# A nanobody against a bacterial nucleotidyltransferase

A methionine sits beside a phenylalanine on a helix of this bacterial nucleotidyltransferase, in a site that also takes in a strand and several loops. The binder is a nanobody (VHH) with three binding loops, CDR1 to CDR3.

Target sequence: MMTQRTIVAALNGKRAYMHEQFGVKKLALFGSFAAGTAGKSSDVDLIIEFDRPIGLKFMRLAEYLEKLLGRKVDVLTPDGLKGIRTKTAADSIRKGLKYV

Starting nanobody: EVQLVESGGGVVQPGGSLRLSCAASGFLLGYYPMYWYRQAAGIERELIASIDGSGYPDYVDSVKGRFTISRDNSENTMYLQMNSLRAEDTGLYYCAKLPGGAGDDRDRRHDYSYWGQGTLVTVSS

Predicted structure:
Amino acid sequence: MMTQRTIVAALNGKRAYMHEQFGVKKLALFGSFAAGTAGKSSDVDLIIEFDRPIGLKFMRLAEYLEKLLGRKVDVLTPDGLKGIRTKTAADSIRKGLKYV
Amino acid sequence: EVQLVESGGGVVQPGGSLRLSCAASGFLLGYYPMYWYRQAAGIERELIASIDGSGYPDYVDSVKGRFTISRDNSENTMYLQMNSLRAEDTGLYYCAKLPGGAGDDRDRRHDYSYWGQGTLVTVSS
């Protein structure tokens, strides 16, 4: 069963690759894995900051992460967080981040 | 509820132009990476263009220089201007939003495939 610890280890093991190939600067968990409430079917929720625009590679990164983690991945950016219409939901995400 | 509605397809001759629209509701499209795909008969969907939250466009080689992705955030609409159309551009065109940013309580199983019904582009002489 995938846990917060195993997700963090897998992501950290690939930090250099993700930076070189996809421009990943910072990443953090949020949602059920960050809160320790994930079930067997929970998606992995990540917020990712990039050091450059990556264009079409964003789709490739999402596919890569799903392959790496063996489950669906929901990728949010700092700009996407600003676009969340429910302010309390956005604030809850910011407060619950687990940086990798 | 997130919805995407494509329009603007039609029949054109080779060398012609079309402008496709993707009207979004349920989210503000200018904050998210947005994509155009196309699907020819009997083939898997092909990613052809993207525009990110900063407005940075990207294209696959087969359409670069001929297609232009853009958006109008005041109309919550994305566009694909297609010029110099060729027979191989024929297909159903879909816009798409990747998962994320839709809210905390959404159904996770549907987050990856926010697609419209598509708009048909036929390039024939």
């Amino acid at each position: 069963m995938m846990t917060q610890r195993t997700i963090v280890a897998a992501l950290n093991g690939k930090r250099a690759y993700m930076h070189e190939q996809f421009g990943v600067k910072k990443l953090a968990l949020f949602g059920s894995f960050a809160a320790g409430t994930a079930g067997k079917s929970s998606d992995v929720d990540l917020i990712i900051e990039f050091d450059r625009p990556i264009g079409l590679k964003f789709m490739r990164l999402a596919e890569y992460l799903e392959k790496l983690l063996g489950r669906k991945v929901d990728v949010l950016t700092p700009d996407g967080l600003k676009g969340i219409r429910t302010k309390t939901a956005a604030d809850s995400i910011r407060k619950g981040l687990k940086y990798v | 509820e997130v919805q995407l509605v494509e329009s603007g397809g039609g029949v054109v001759q080779p060398g012609g132009s079309l402008r496709l629209s993707c009207a979004a509701s349920g989210f503000l499209l200018g904050y998210y990476p947005m994509y155009w795909y196309r699907q020819a008969a009997g083939i898997e969907r092909e990613l052809i263009a993207s525009i990110d939250g900063s407005g940075y466009p990207d294209y696959v080689d087969s359409v670069k220089g001929r297609f232009t992705i853009s958006r109008d955030n005041s109309e919550n609409t994305m566009y694909l201007q297609m010029n110099s159309l060729r027979a191989e551009d024929t297909g159903l065109y879909y816009c798409a939003k990747l998962p994320g940013g839709a809210g905390d309580d959404r159904d996770r199983r549907h987050d990856y495939s926010y697609w419209g019904q598509g708009t048909l582009v036929t390039v024939s002489s």

Numbering is sequential along each chain and follows no antibody scheme. All structures and effects on binding are computed, so they are plausible estimates rather than measurements. Each variant is made from and compared with the parent, the best design up to that point. The starting design has no reliably predicted position on the target.

## Across the three binding loops

What does D58H do in CDR2?

Prediction: It is disfavored by the calculation. A negative carboxylate gives way to a largely neutral ring, but neither design is placed reliably enough for contacts to explain the result.

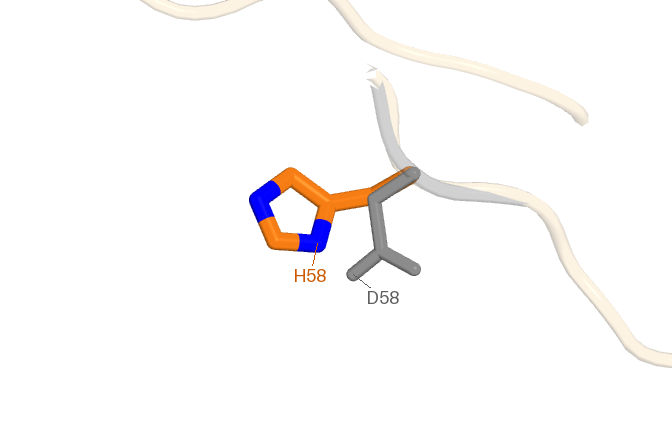
D58H, with the old binder laid onto the new pose, the old side chain gray and the new one orange; target residues, otherwise blue, are too distant to be drawn. Here and below, any dashes link polar atoms that lie close in one sampled model; the text goes by what most predictions agree on, which may be fewer bonds.

How does S50I + D58T fare in the same loop?

Prediction: The pair is inferior by the score. It replaces a small hydroxyl side chain with a branched hydrocarbon and removes a charge. Placement remains uncertain, and neither substitution can be blamed alone.

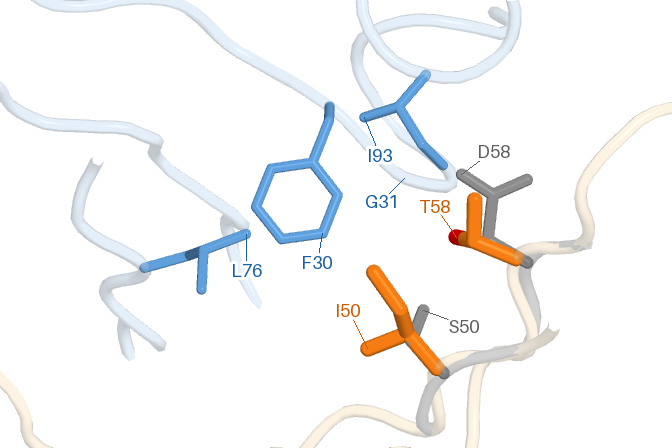
S50I + D58T, with the old binder laid onto the new pose, near target Phe30, Gly31, Leu76 and Ile93.

What follows from R108H in CDR3?

Prediction: The calculation disfavors it. Histidine is shorter than arginine and usually uncharged, but there is no dependable interface from which to read a cause.

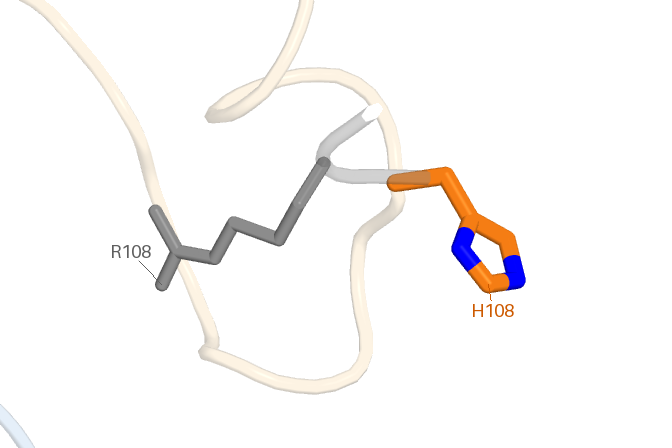
R108H, with the old binder overlaid on the new pose and no target residue nearby.

What is the effect of Y31E in CDR1?

Prediction: This variant is inferior by the score, and the starting design remains the parent. An aromatic ring becomes an acid, with both complexes too uncertain to interpret.

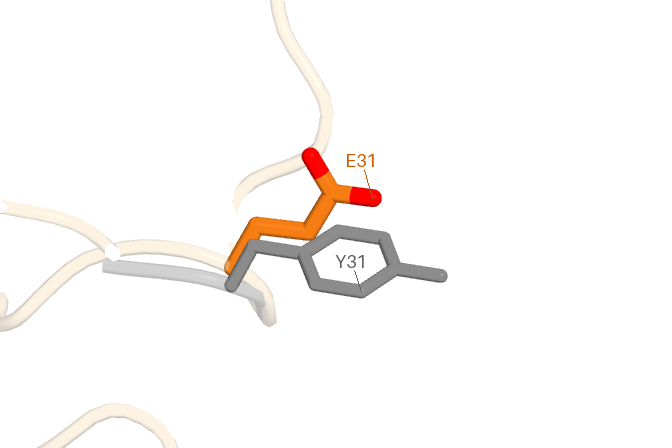
Y31E, with the old binder overlaid on the new pose and no target residue in range.

How does P99N fare in CDR3?

Prediction: It is favored by the calculation and becomes the parent. The nanobody now takes a credible position, with its Asn99 grazing target Asp74 on the strand. Asparagine frees the backbone from proline's ring and supplies hydrogen-bonding groups, either of which may help the loop settle there.

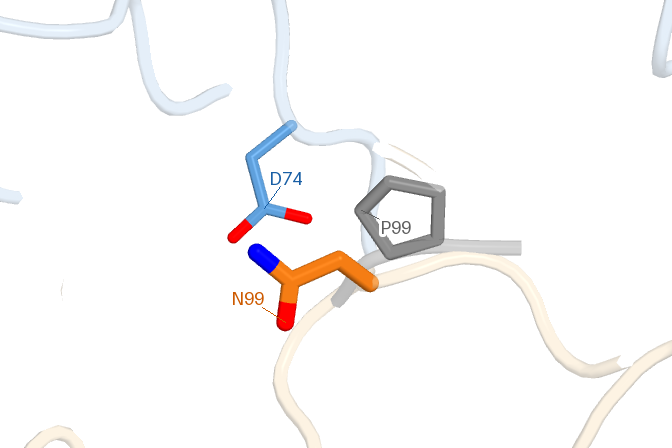
P99N beside target Asp74.

## CDR1, CDR2 and the target stretch from Asp79 to Arg85

What does L28D do in CDR1?

Prediction: It is superior by the score and is carried forward. Binder Leu28 has no consistent partner, whereas Asp28 forms a salt bridge with Arg85 in a target loop. Pairing these opposite charges probably accounts for the gain.

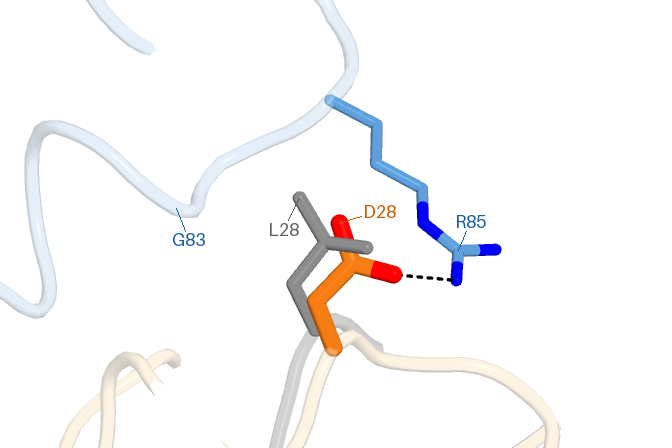
L28D with target Gly83 and Arg85.

What happens with Y32L, further along CDR1?

Prediction: The calculation strongly disfavors it, so Tyr32 stays. In the parent, this tyrosine rests against target Gly80 and hydrogen-bonds to its backbone. With leucine, the nanobody can no longer be placed reliably. The flat ring, the hydroxyl or both appear important for seating CDR1.

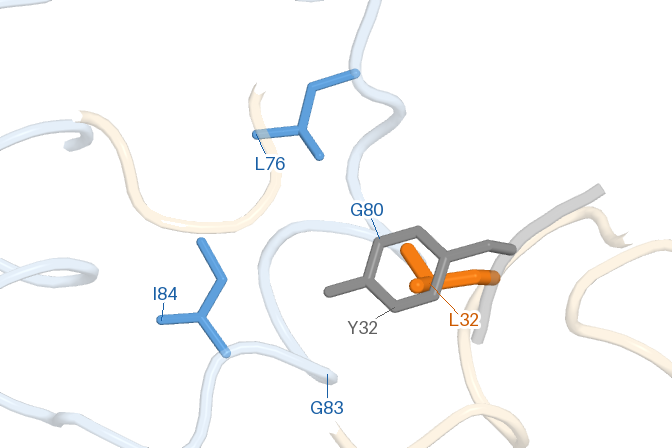
Y32L with target Leu76, Gly80, Gly83 and Ile84.

How does G53P fare in CDR2?

Prediction: It is favored by the calculation and joins the parent. Binder Gly53 makes no lasting contact, while Pro53 lies against target Asp79. Proline adds a small packing surface and restricts the backbone, and both could contribute.

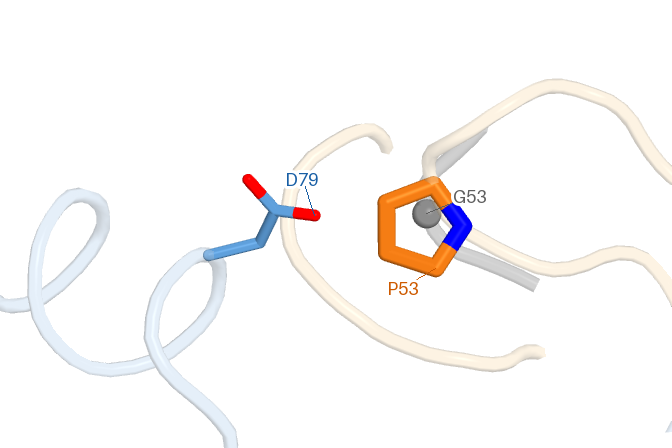
G53P beside target Asp79.

What is the effect of D28R in CDR1?

Prediction: It is far inferior by the score, and Asp28 is retained. The acid that pairs with target Arg85 is gone, and the whole placement becomes uncertain. A second arginine would be expected to repel Arg85, which fits the advantage of aspartate over neutral leucine at this position.

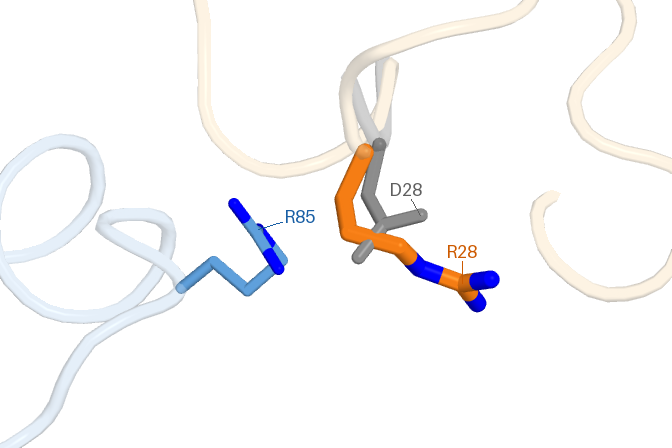
D28R with target Arg85.

## CDR3 and the target's hydrophobic side chains

What does R109P + Y112L do?

Prediction: The pair is superior by the score, and both substitutions are kept. Binder position 109 has no regular contact before or after. Leu112 brushes target Met59, the helix methionine, where Tyr112 has no stable partner, and binder His110 comes to rest on target Asp74. A reshaped loop may be responsible, but the two substitutions' shares cannot be separated.

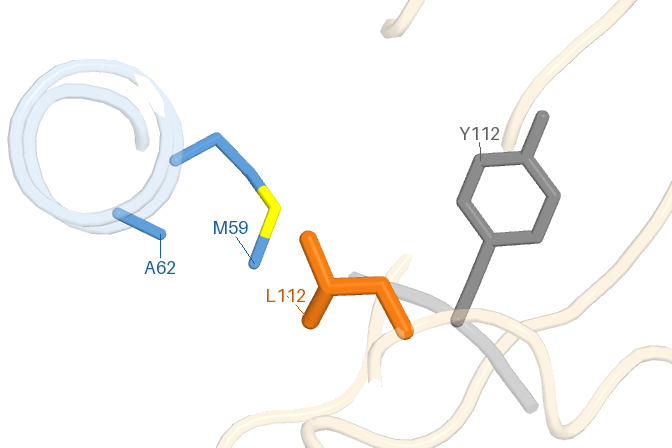
Y112L with target Met59 and Ala62.

How does A102F fare?

Prediction: It is about level with the parent by the score, so Ala102 stays. The alanine touches target Ile93, and phenylalanine also reaches target Leu76 and Ile84. Meanwhile, binder Leu98 loses its contact with target Phe58, so packing gained in one place may be offset in another.

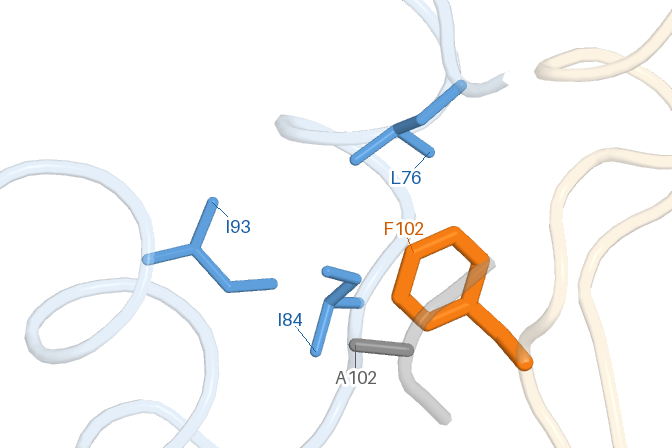
A102F among target Leu76, Ile84 and Ile93.

What follows from D104Q?

Prediction: The calculation is essentially indifferent, and the parent stands. Binder Asp104 only skims target Thr86, and Gln104 has no persistent contact. Neither the charge nor that light touch seems to matter much.

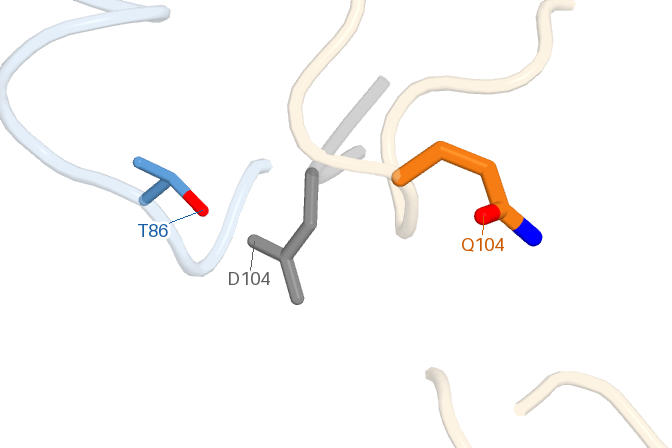
D104Q near target Thr86.

## The interface edges, at target Arg85 and Leu56

What happens with G26Y + F27W in CDR1?

Prediction: The pair is strongly disfavored by the calculation and is dropped. Both positions graze target Arg85 before and after, and Trp27 also brushes target Gly83. Binder Tyr32 gains packing against Gly83 and a hydrogen bond to its backbone, while binder His110 leaves target Asp74. These contacts do not explain so large a loss. Added bulk or the loss of glycine's flexibility might strain the loop, but neither substitution is tested alone.

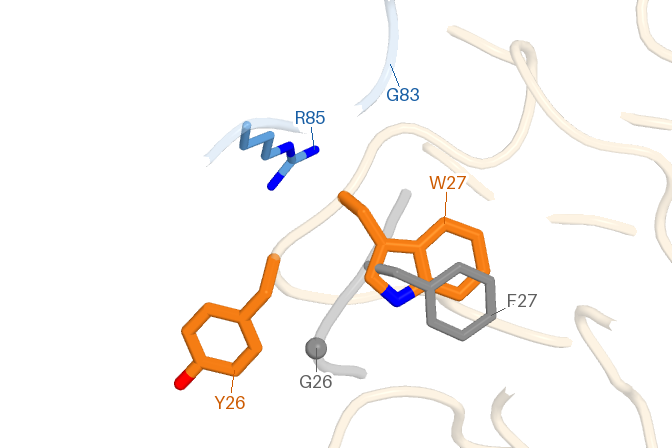
G26Y + F27W with target Gly83 and Arg85.

What does Y59W do in CDR2?

Prediction: By the score it is comparable to the parent, which keeps Tyr59. Either ring only just reaches target Leu56. The contact between binder His110 and target Asp74 disappears here too, suggesting that it counts for little.

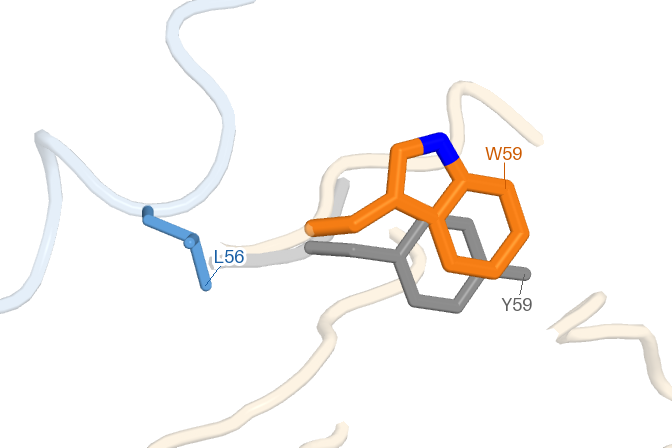
Y59W near target Leu56.

## CDR3 and the Met59 helix of the target

What is the effect of S113I?

Prediction: The calculation favors it, and it becomes the parent. Binder Ser113 has no consistent contact, whereas Ile113 lies against target Met59. The nanobody shifts, bringing its Leu112 against target Ala62 and Glu66 and taking its His110 off target Asp74. Isoleucine suits methionine's nonpolar surface, though the gain may owe something to the repositioning as well.

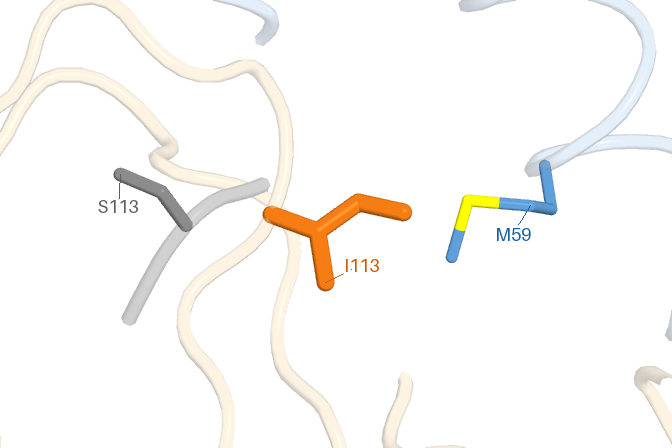
S113I beside target Met59.

## CDR2, near target Gly55 and Asp79

How does D52L fare?

Prediction: It is inferior by the score, and Asp52 stays. The aspartate lightly touches target Pro53, while leucine presses against target Pro53, Ile54 and Gly55. Binder Ser50 also gains contact with Gly55. The extra packing leaves the decline unexplained, although aspartate may help maintain the shape of CDR2.

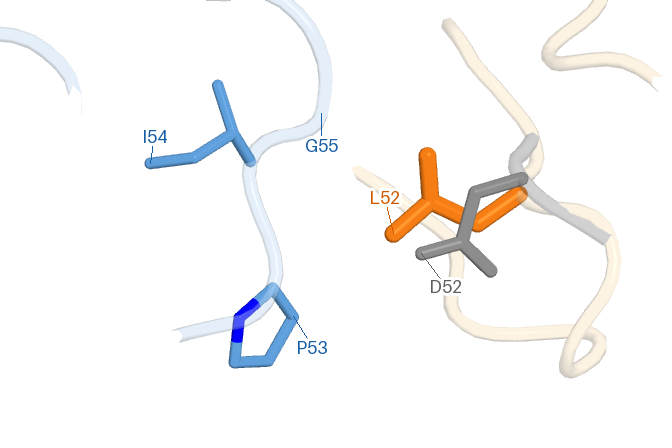
D52L with target Pro53, Ile54 and Gly55.

What does P53D do in the binder?

Prediction: It is disfavored by the calculation, so the proline remains. Binder Asp53 still lies against target Asp79, but now two negative charges are close together. Repulsion is a likely cause, perhaps along with the loss of proline's rigidity.

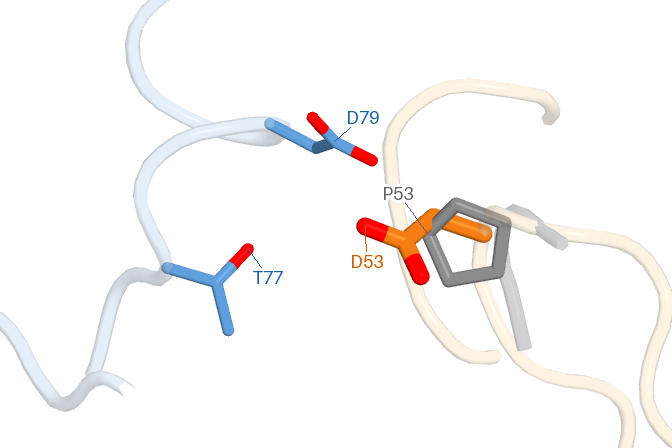
P53D with target Thr77 and Asp79.

## The whole interface

The best design carries L28D + G53P + P99N + R109P + Y112L + S113I. It is far superior to the start by the score, and its interface is predicted with confidence.

Final nanobody: EVQLVESGGGVVQPGGSLRLSCAASGFDLGYYPMYWYRQAAGIERELIASIDPSGYPDYVDSVKGRFTISRDNSENTMYLQMNSLRAEDTGLYYCAKLNGGAGDDRDRPHDLIYWGQGTLVTVSS

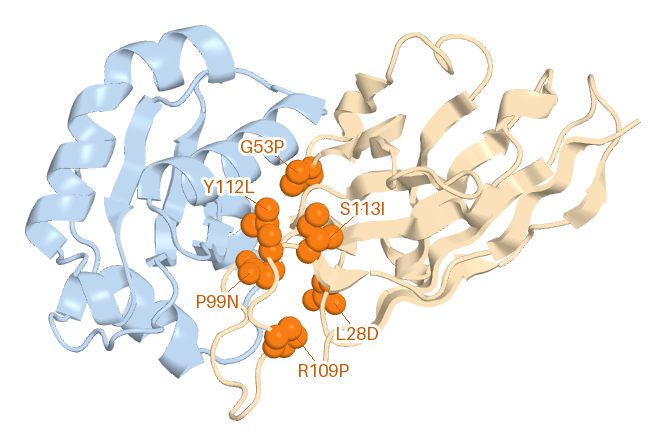
The final complex, with the target pale blue, the binder pale orange and side chains that differ from the start as orange spheres.

Around target Phe58 and Met59, the predictions favor nonpolar cover. Binder Pro33 and Leu98 meet the phenylalanine, while Tyr35, Leu98, Ile113 and the framework residues Tyr37 and Leu47 surround the methionine. Binder Leu112 extends the cover along the helix to target Ala62, Glu63 and Glu66.

Along exposed target backbone, they favor hydrogen-bonding partners. In the final model, binder Asn99 bonds to the backbone of target Val73 and Val75, Gly100 to that of Val75, and Ser50 and Asp58 to that of Leu56. Binder Tyr31 and Tyr32 both bond to target Gly80, and proline is the preferred residue tried at binder position 53, against target Asp79.

For the target's positive side chains, they favor acids, most clearly binder Asp28 facing Arg85. Binder Asp111 similarly pairs with target Lys72, next to a hydrogen bond from binder His110 to target Asp43, though no variant substitutes either binder residue.

The predictions argue against placing like charges near target Arg85 or Asp79, replacing binder Tyr32 with leucine, or enlarging binder positions 26 and 27 together. Extra nonpolar bulk brings no predicted gain at binder positions 52, 59 or 102, and is favored at position 113, where it meets target Met59.